# A nanobody against a clostridial DUF4242 protein

The surface this nanobody covers, on a DUF4242 domain-containing protein from Clostridia, combines a helix, neighbouring strands and their loops, with hydrophobic side chains flanked by charges. All structures and binding effects here are computed, not measured in a laboratory.

Target: MKVVIQFCIDADIIDCPEHVIDRLTYYQNEFIDWLFDKKNDHPYWVIENGKKILCCYRSEAFVEWLNRFVLKDSPQKAAVVEKEITTWDENLPLIFF

Starting binder: QVQLVESGGGSVQAGGSLRLSCAASGRTDSIRVMAWFRQAPGKERENVAVIWTRDGDTYYAESVKGRFTISRDNAKNTVYLQMNSLKPEDTAVYYCAAIVNAGGYYDDYKYGQYWGQGTQVTVSS

Here is the predicted structure of the unmutated complex.
């Protein structure tokens, strides 16, 4: 099912299993906790003078996290289907990132 | 929602000290990063200091390292910037910023998710 991932000035659309959408805020919070935990290495860290200081990311980071940690044993995976859009179907589920 | 209110700005002579405060309210337990930025007249806003709310780790811009200290109280609702050995070049409006989950922004530290109103710091010779 499609979900709009809205950012400050634009959005992405992802496709993910319905059971992810049913708990979307829960998975968002788990992902953000993982993303901002300095013990976790990933490419989304902003590094200044050798230090992790914050994260720069879009929906591909969330999709990758879902597939690795939530959907690892699932036949259905999440995917990014549209990037950097400013208009979308208003009937789609939407979450702010 | 997170609201941020700065206080503690003012005028001081070079070599002096000031302590800025940033009181956070709303969804404060969701905040991952708090930071101080500053903007001098005619210049771009720049990051000054960062504190990680989960582990208390810190970062400082090279221009303030050794002189400024960012800290957070045990209640985790207030962040401070202790500014020592102030120079005229430190004159700016100082802004508190917070990040909860801000995705999609281009980050050279100019794009905090929530911002305070700013507090003026003026350092005279």
């Amino acid at each position: 099912m499609k979900v709009v991932i809205q950012f400050c000035i634009d959005a992405d659309i992802i496709d993910c299993p319905e059971h992810v959408i049913d708990r979307l805020t829960y998975y968002q919070n788990e992902f953000i906790d993982w993303l901002f935990d300095k013990k976790n290495d990933h490419p989304y860290w902003v590094i200044e003078n050798g230090k992790k200081i914050l994260c720069c990311y879009r929906s591909e980071a969330f999709v990758e996290w879902l597939n690795r940690f939530v959907l690892k044993d699932s036949p259905q995976k999440a995917a990014v289907v549209e990037k950097e859009i400013t208009t979308w179907d208003e009937n789609l589920p939407l979450i702010f990132f | 929602q997170v609201q941020l209110v700065e206080s503690g700005g003012g005028s001081v002579q070079a070599g002096g000290s000031l302590r800025l405060s940033c009181a956070a309210s709303g969804r404060t337990d969701s905040i991952r990063v708090m930071a101080w930025f500053r903007q001098a007249p005619g210049k771009e806003r720049e990051n000054v200091a960062v504190i990680w709310t989960r582990d208390g780790d810190t970062y400082y811009a090279e221009s303030v390292k050794g002189r400024f200290t960012i800290s957070r109280d045990n209640a985790k609702n207030t962040v401070y910037l202790q500014m020592n050995s102030l120079k005229p070049e430190d004159t700016a409006v100082y802004y508190c910023a917070a990040i909860v989950n801000a995705g999609g922004y281009y980050d050279d530290y100019k794009y905090g998710q929530y911002w305070g109103q700013g507090t003026q710091v003026t350092v005279s010779s």

Numbering runs sequentially along each chain, not by an antibody scheme. Swapped residues are always the binder's, and each variant is compared with the current lead, initially the starting binder.

## CDR3 and the target strand

Binder I99 rests against target F36 and L54, while A102 grazes target C55 and Y57. Which way does binding move with I99N/A102L?

Prediction: upward, and this becomes the current lead. The pose shifts, N99 keeps only F36, and L102 reaches target V46, L54 and C56 while hydrogen-bonding backbone to backbone with C55. Leucine plausibly fills a hydrophobic patch, though either swap could contribute.

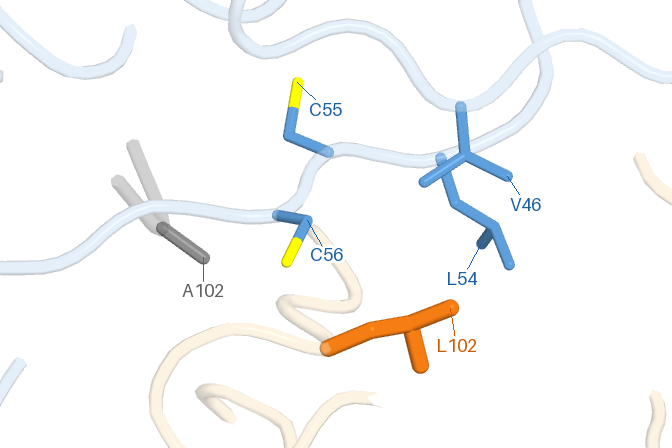
A102L beside target V46, L54, C55 and C56, old binder overlaid on the new pose, with the old side chain gray, the new orange and the target blue. Each close-up shows one of several predicted models, with close polar atoms joined by dashes; a bond that most other predictions lack is treated as absent in the text.

## CDR2 and the flanking loops

V50 brushes target I53, and G103 brushes target C56, Y57 and R58. If the lead acquires V50D/G103A, where does binding go?

Prediction: sharply downward, with no reliable pose. Burying an acid beside hydrophobic residues may be costly, but the swaps are not separated.

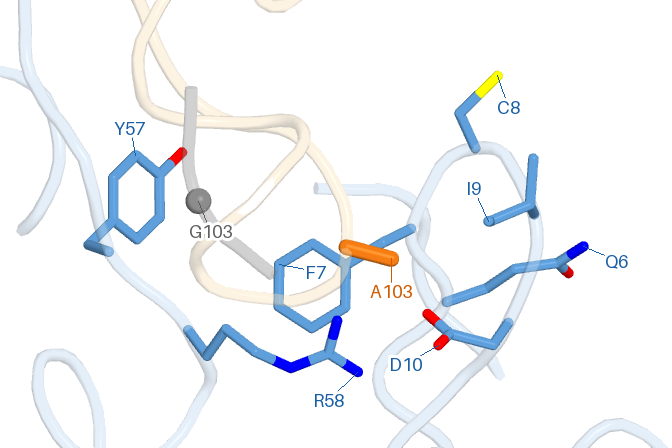
G103A overlaid on the earlier pose, near target F7, C8, Y57 and R58.

R32 pairs with target D33 and touches F36; W52 contacts target F36, K38, W45 and I53; Y59 touches target I53 and hydrogen-bonds to E48 and N49. Does R32N/W52Q/Y59Q impair binding?

Prediction: yes, severely, and the placement becomes uncertain. Losing a salt-bridging arginine and two aromatic rings together probably removes too much.

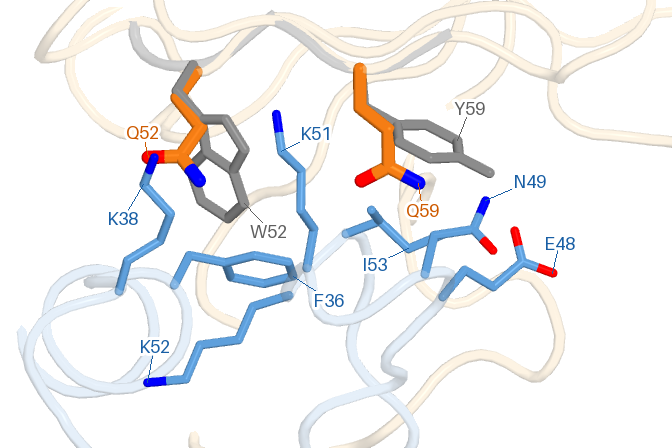
W52Q and Y59Q overlaid on the earlier pose, near target F36, K38, E48 and I53.

S30 skims target N29 and I32, while Y59 engages target E48, N49 and I53. Does S30I/Y59R improve or worsen binding?

Prediction: it worsens it greatly, leaving no trustworthy pose. Arginine might pair with E48 yet replace the ring poorly, although S30I could also be responsible.

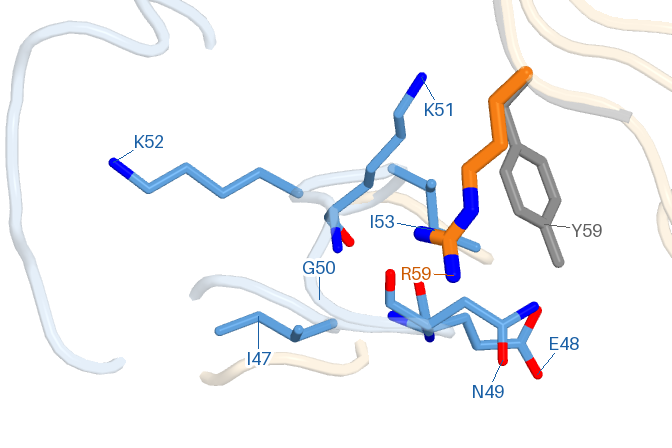
Y59R overlaid on the earlier pose, near target E48, N49 and I53.

W52 lies against target F36, K38, W45 and I53. In which direction does W52Y alone take binding?

Prediction: upward, giving a new lead. Y52 gives up W45, keeps the others and hydrogen-bonds to the backbone of I53. Binder V33 and V50 now reach target L54, although V100 loses a backbone bond to target C55. The smaller ring may let neighbours settle closer.

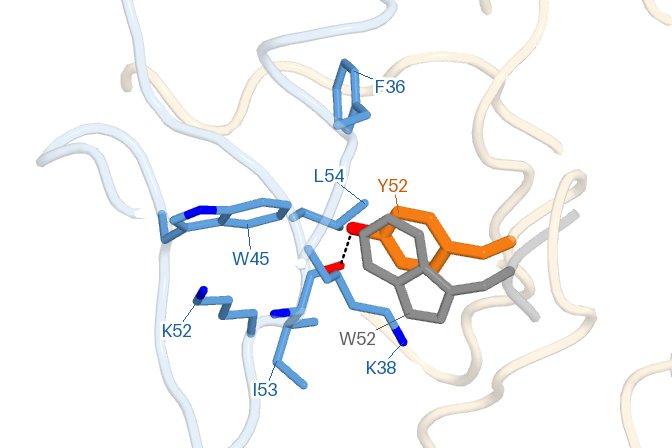
W52Y among target F36, K38, W45, I53 and L54.

## Around target L54

V100 touches target L54. Suppose the lead takes V100L: how does binding respond?

Prediction: it falls, so valine stays. Leucine still meets L54, and binder Q1 gains target F96, but binder R32 loses packing against target D33. The extra bulk may nudge the binder out of place.

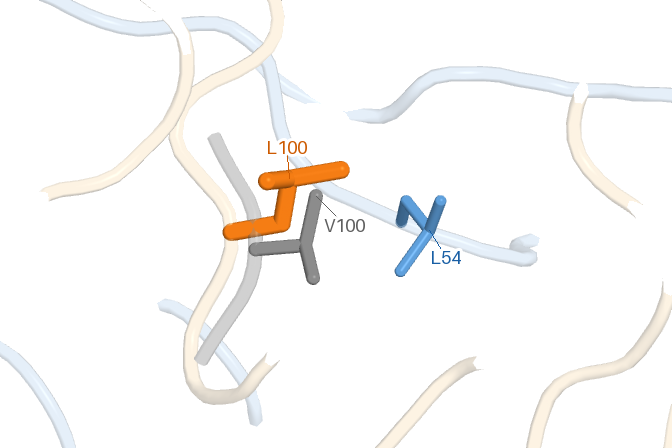
V100L beside target L54.

V50 contacts target L54, D55 forms a salt bridge with target K38, and Y105 grazes target C8 and I9. Is binding impaired by V50T/D55N/Y105I?

Prediction: yes, badly, and no dependable pose emerges. Added polarity beside L54 and a lost charge pair are both plausible causes, and Y105I cannot be excluded.

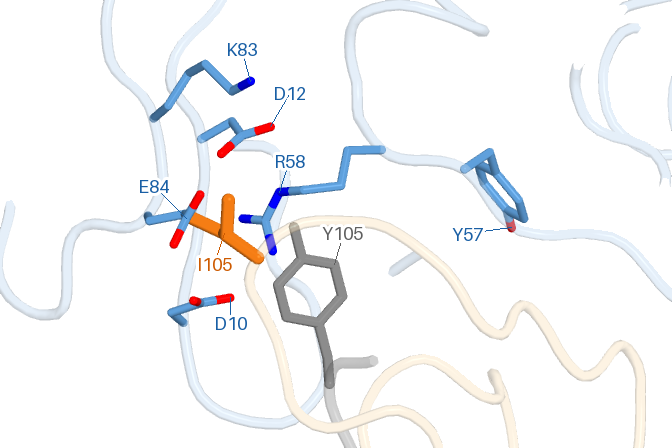
Y105I overlaid on the earlier pose, near target D10, D12, Y57 and R58.

N99 lightly touches target I32 and F36, while L102 sits against target V46 and L54 and bonds to the C55 backbone. Is N99R/L102A a gain or a loss?

Prediction: a large loss, with the pose unresolved. Alanine presumably leaves hydrophobic surface uncovered, while arginine may crowd the helix.

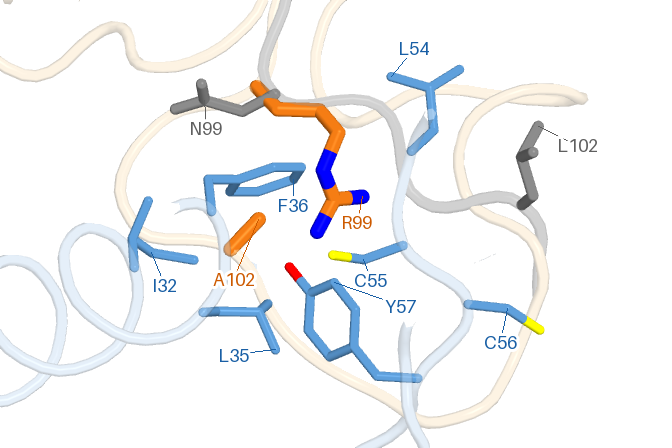
N99R and L102A overlaid on the earlier pose, near target I32, F36, L54 and C55.

## The rim of the interface

S30 skims target N29 and I32, and binder R54 forms salt bridges with target D33 and D37. Which way does S30T/R54N shift binding?

Prediction: neither way appreciably, so the lead stands. T30 makes the same light contacts, and N54 finds no lasting partner. Those salt bridges seem dispensable, perhaps because water competes for exposed charges.

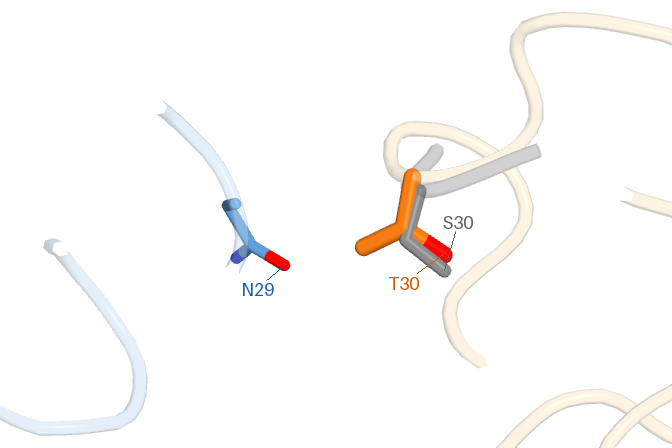
S30T beside target N29.

S30 again skims target N29 and I32, G103 brushes target C56 and Y57, and D107 has no persistent partner. Given S30T/G103Q/D107G, where would binding go?

Prediction: upward, and all three swaps enter the lead. Q103 lies against target R58, T30 grazes only N29, and G107 makes no lasting contact. The added surface at R58 may help, but no variant isolates it.

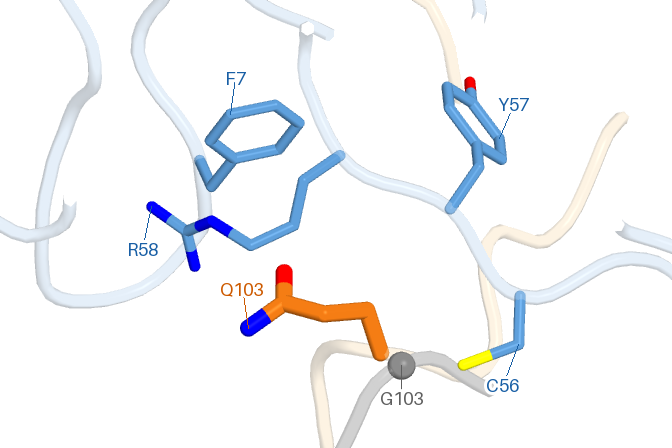
G103Q near target F7, C56, Y57 and R58.

## The centre of the interface

L102 contacts target V46, L54 and C56 and bonds to the C55 backbone. Does L102A by itself impair binding?

Prediction: yes, heavily. Alanine keeps the backbone bond and C56 but loses V46 and L54, and binder V33 also leaves L54. Leucine's hydrophobic reach evidently supplies something the backbone cannot.

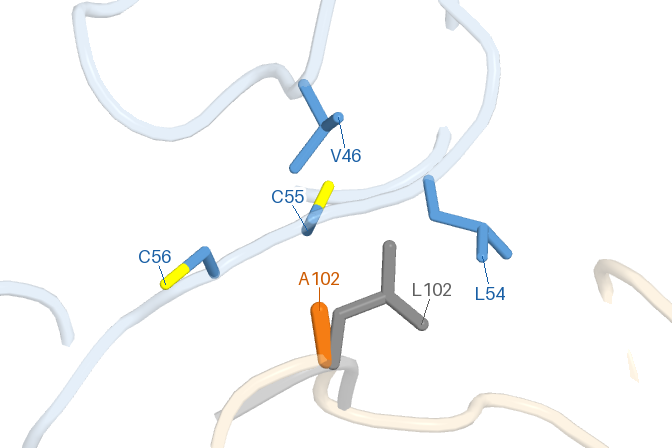
L102A facing target V46, L54, C55 and C56.

V50 rests on target L54. Does V50K help or hurt binding?

Prediction: it hurts greatly, and no convincing pose is found. A long, charged side chain probably suits this hydrophobic spot poorly, consistent with the setbacks in variants carrying aspartate or threonine here.

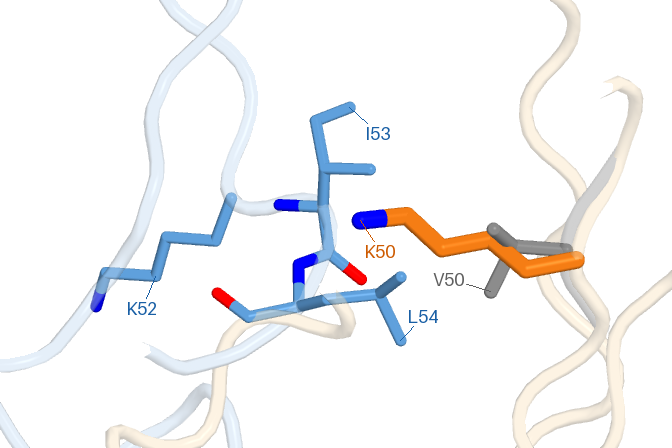
V50K overlaid on the earlier pose, near target K52, I53 and L54.

Y52 contacts target F36 and K38 and hydrogen-bonds to the I53 backbone. What direction does binding take with Y52M?

Prediction: steeply downward. Methionine touches only I53, without the hydrogen bond, and binder V33 loses target L54. Hydrophobicity alone seems insufficient; a ring with a hydrogen-bond donor likely fits better.

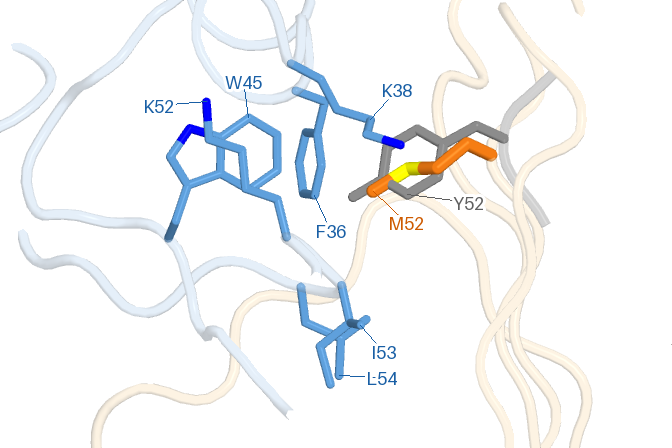
Y52M among target F36, K38, W45, I53 and L54.

## The target's lysines, helix and strand

D57 pairs with target K38 and K51, V100 touches target L54, and Y106 grazes target C8. Were the lead to gain D57G/V100L/Y106H, how would binding move?

Prediction: far downward, with no secure placement. V100L was already unfavourable alone, and removing the acid between the lysines probably compounds it.

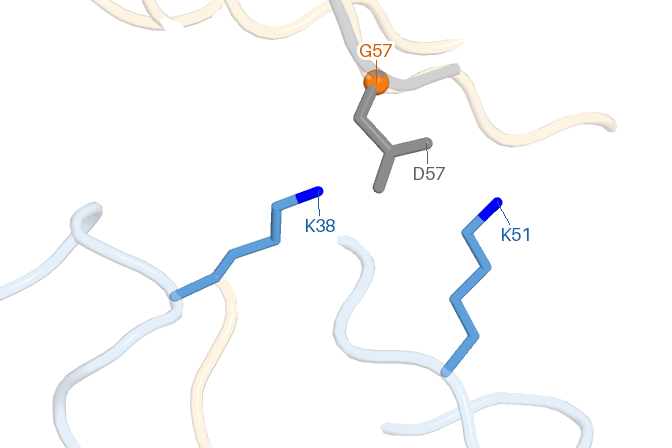
D57G overlaid on the earlier pose, near target K38 and K51.

N99 contacts target I32, and G112 brushes target Q28 and F96. Does binding suffer with N99E/G112L?

Prediction: yes, greatly, and the pose is in doubt. A charge beside I32 or bulk in place of glycine could each be responsible.

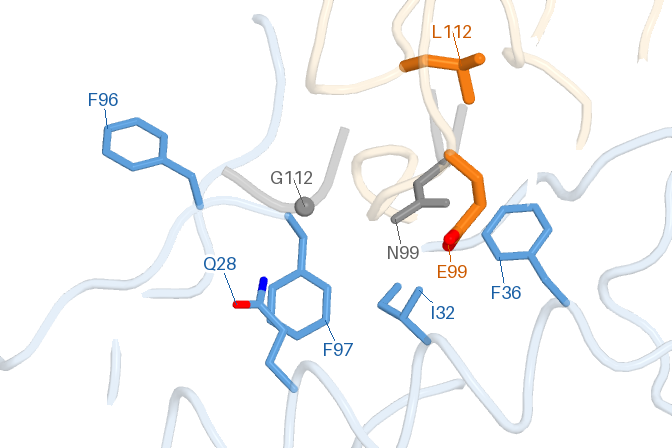
N99E and G112L overlaid on the earlier pose, near target Q28, I32, F36 and F96.

Y52 engages target F36, K38 and I53; V100 touches target L54; L102 engages target V46, L54, C55 and C56. Does Y52W/V100P/L102K improve or worsen binding?

Prediction: it worsens it, so the lead holds. W52 contacts K38, W45 and I53, and P100 keeps L54. K102 retains V46, C56 and the C55 bond, perhaps through a stem that partly mimics leucine. However, binder positions 33, 50 and 102 all lose L54, which may explain the decline.

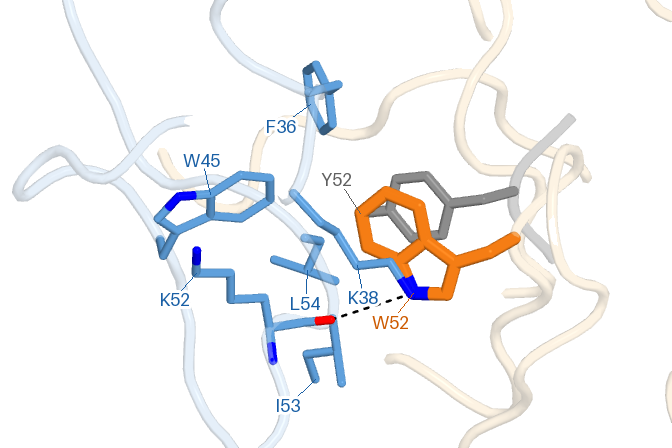
Y52W among target F36, K38, W45, I53 and L54.

## What the target wants

The best design carries S30T/W52Y/I99N/A102L/G103Q/D107G. It is predicted to bind far better than the start, with a confidently modelled interface.

Final binder: QVQLVESGGGSVQAGGSLRLSCAASGRTDTIRVMAWFRQAPGKERENVAVIYTRDGDTYYAESVKGRFTISRDNAKNTVYLQMNSLKPEDTAVYYCAANVNLQGYYGDYKYGQYWGQGTQVTVSS

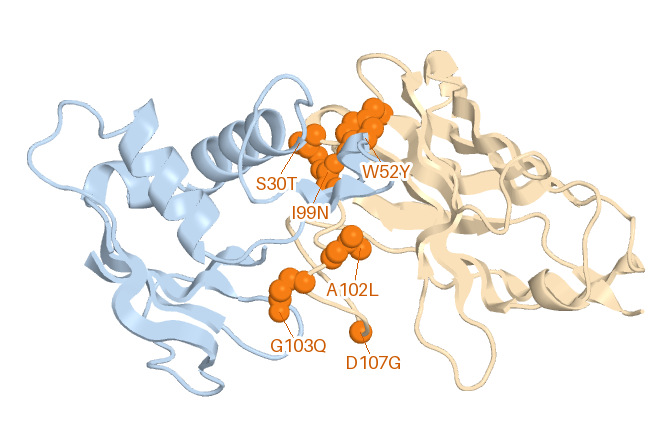
The whole final complex, target pale blue and binder pale orange, with side chains that differ from the start as orange spheres.

The predictions favor a snug hydrophobic cover over target L54: binder V33, F37, V50, V100 and L102, with the leucine also reaching target V46 and C56. They favor tyrosine at binder position 52, against target F36 and K38 and bonded to the I53 backbone.

Around this centre, the final model pairs binder R32 with target D33 and binder D55 and D57 with target K38, with D57 also reaching K51. Binder Y59 lies against target E48 and I53, and Q103 against target R58. These positions change only in combinations, so their individual worth is less certain, while binder R54 appears replaceable.

The predictions argue against charge at binder position 50, methionine at 52, leucine at 100 and alanine at 102, and more tentatively against charge at 99.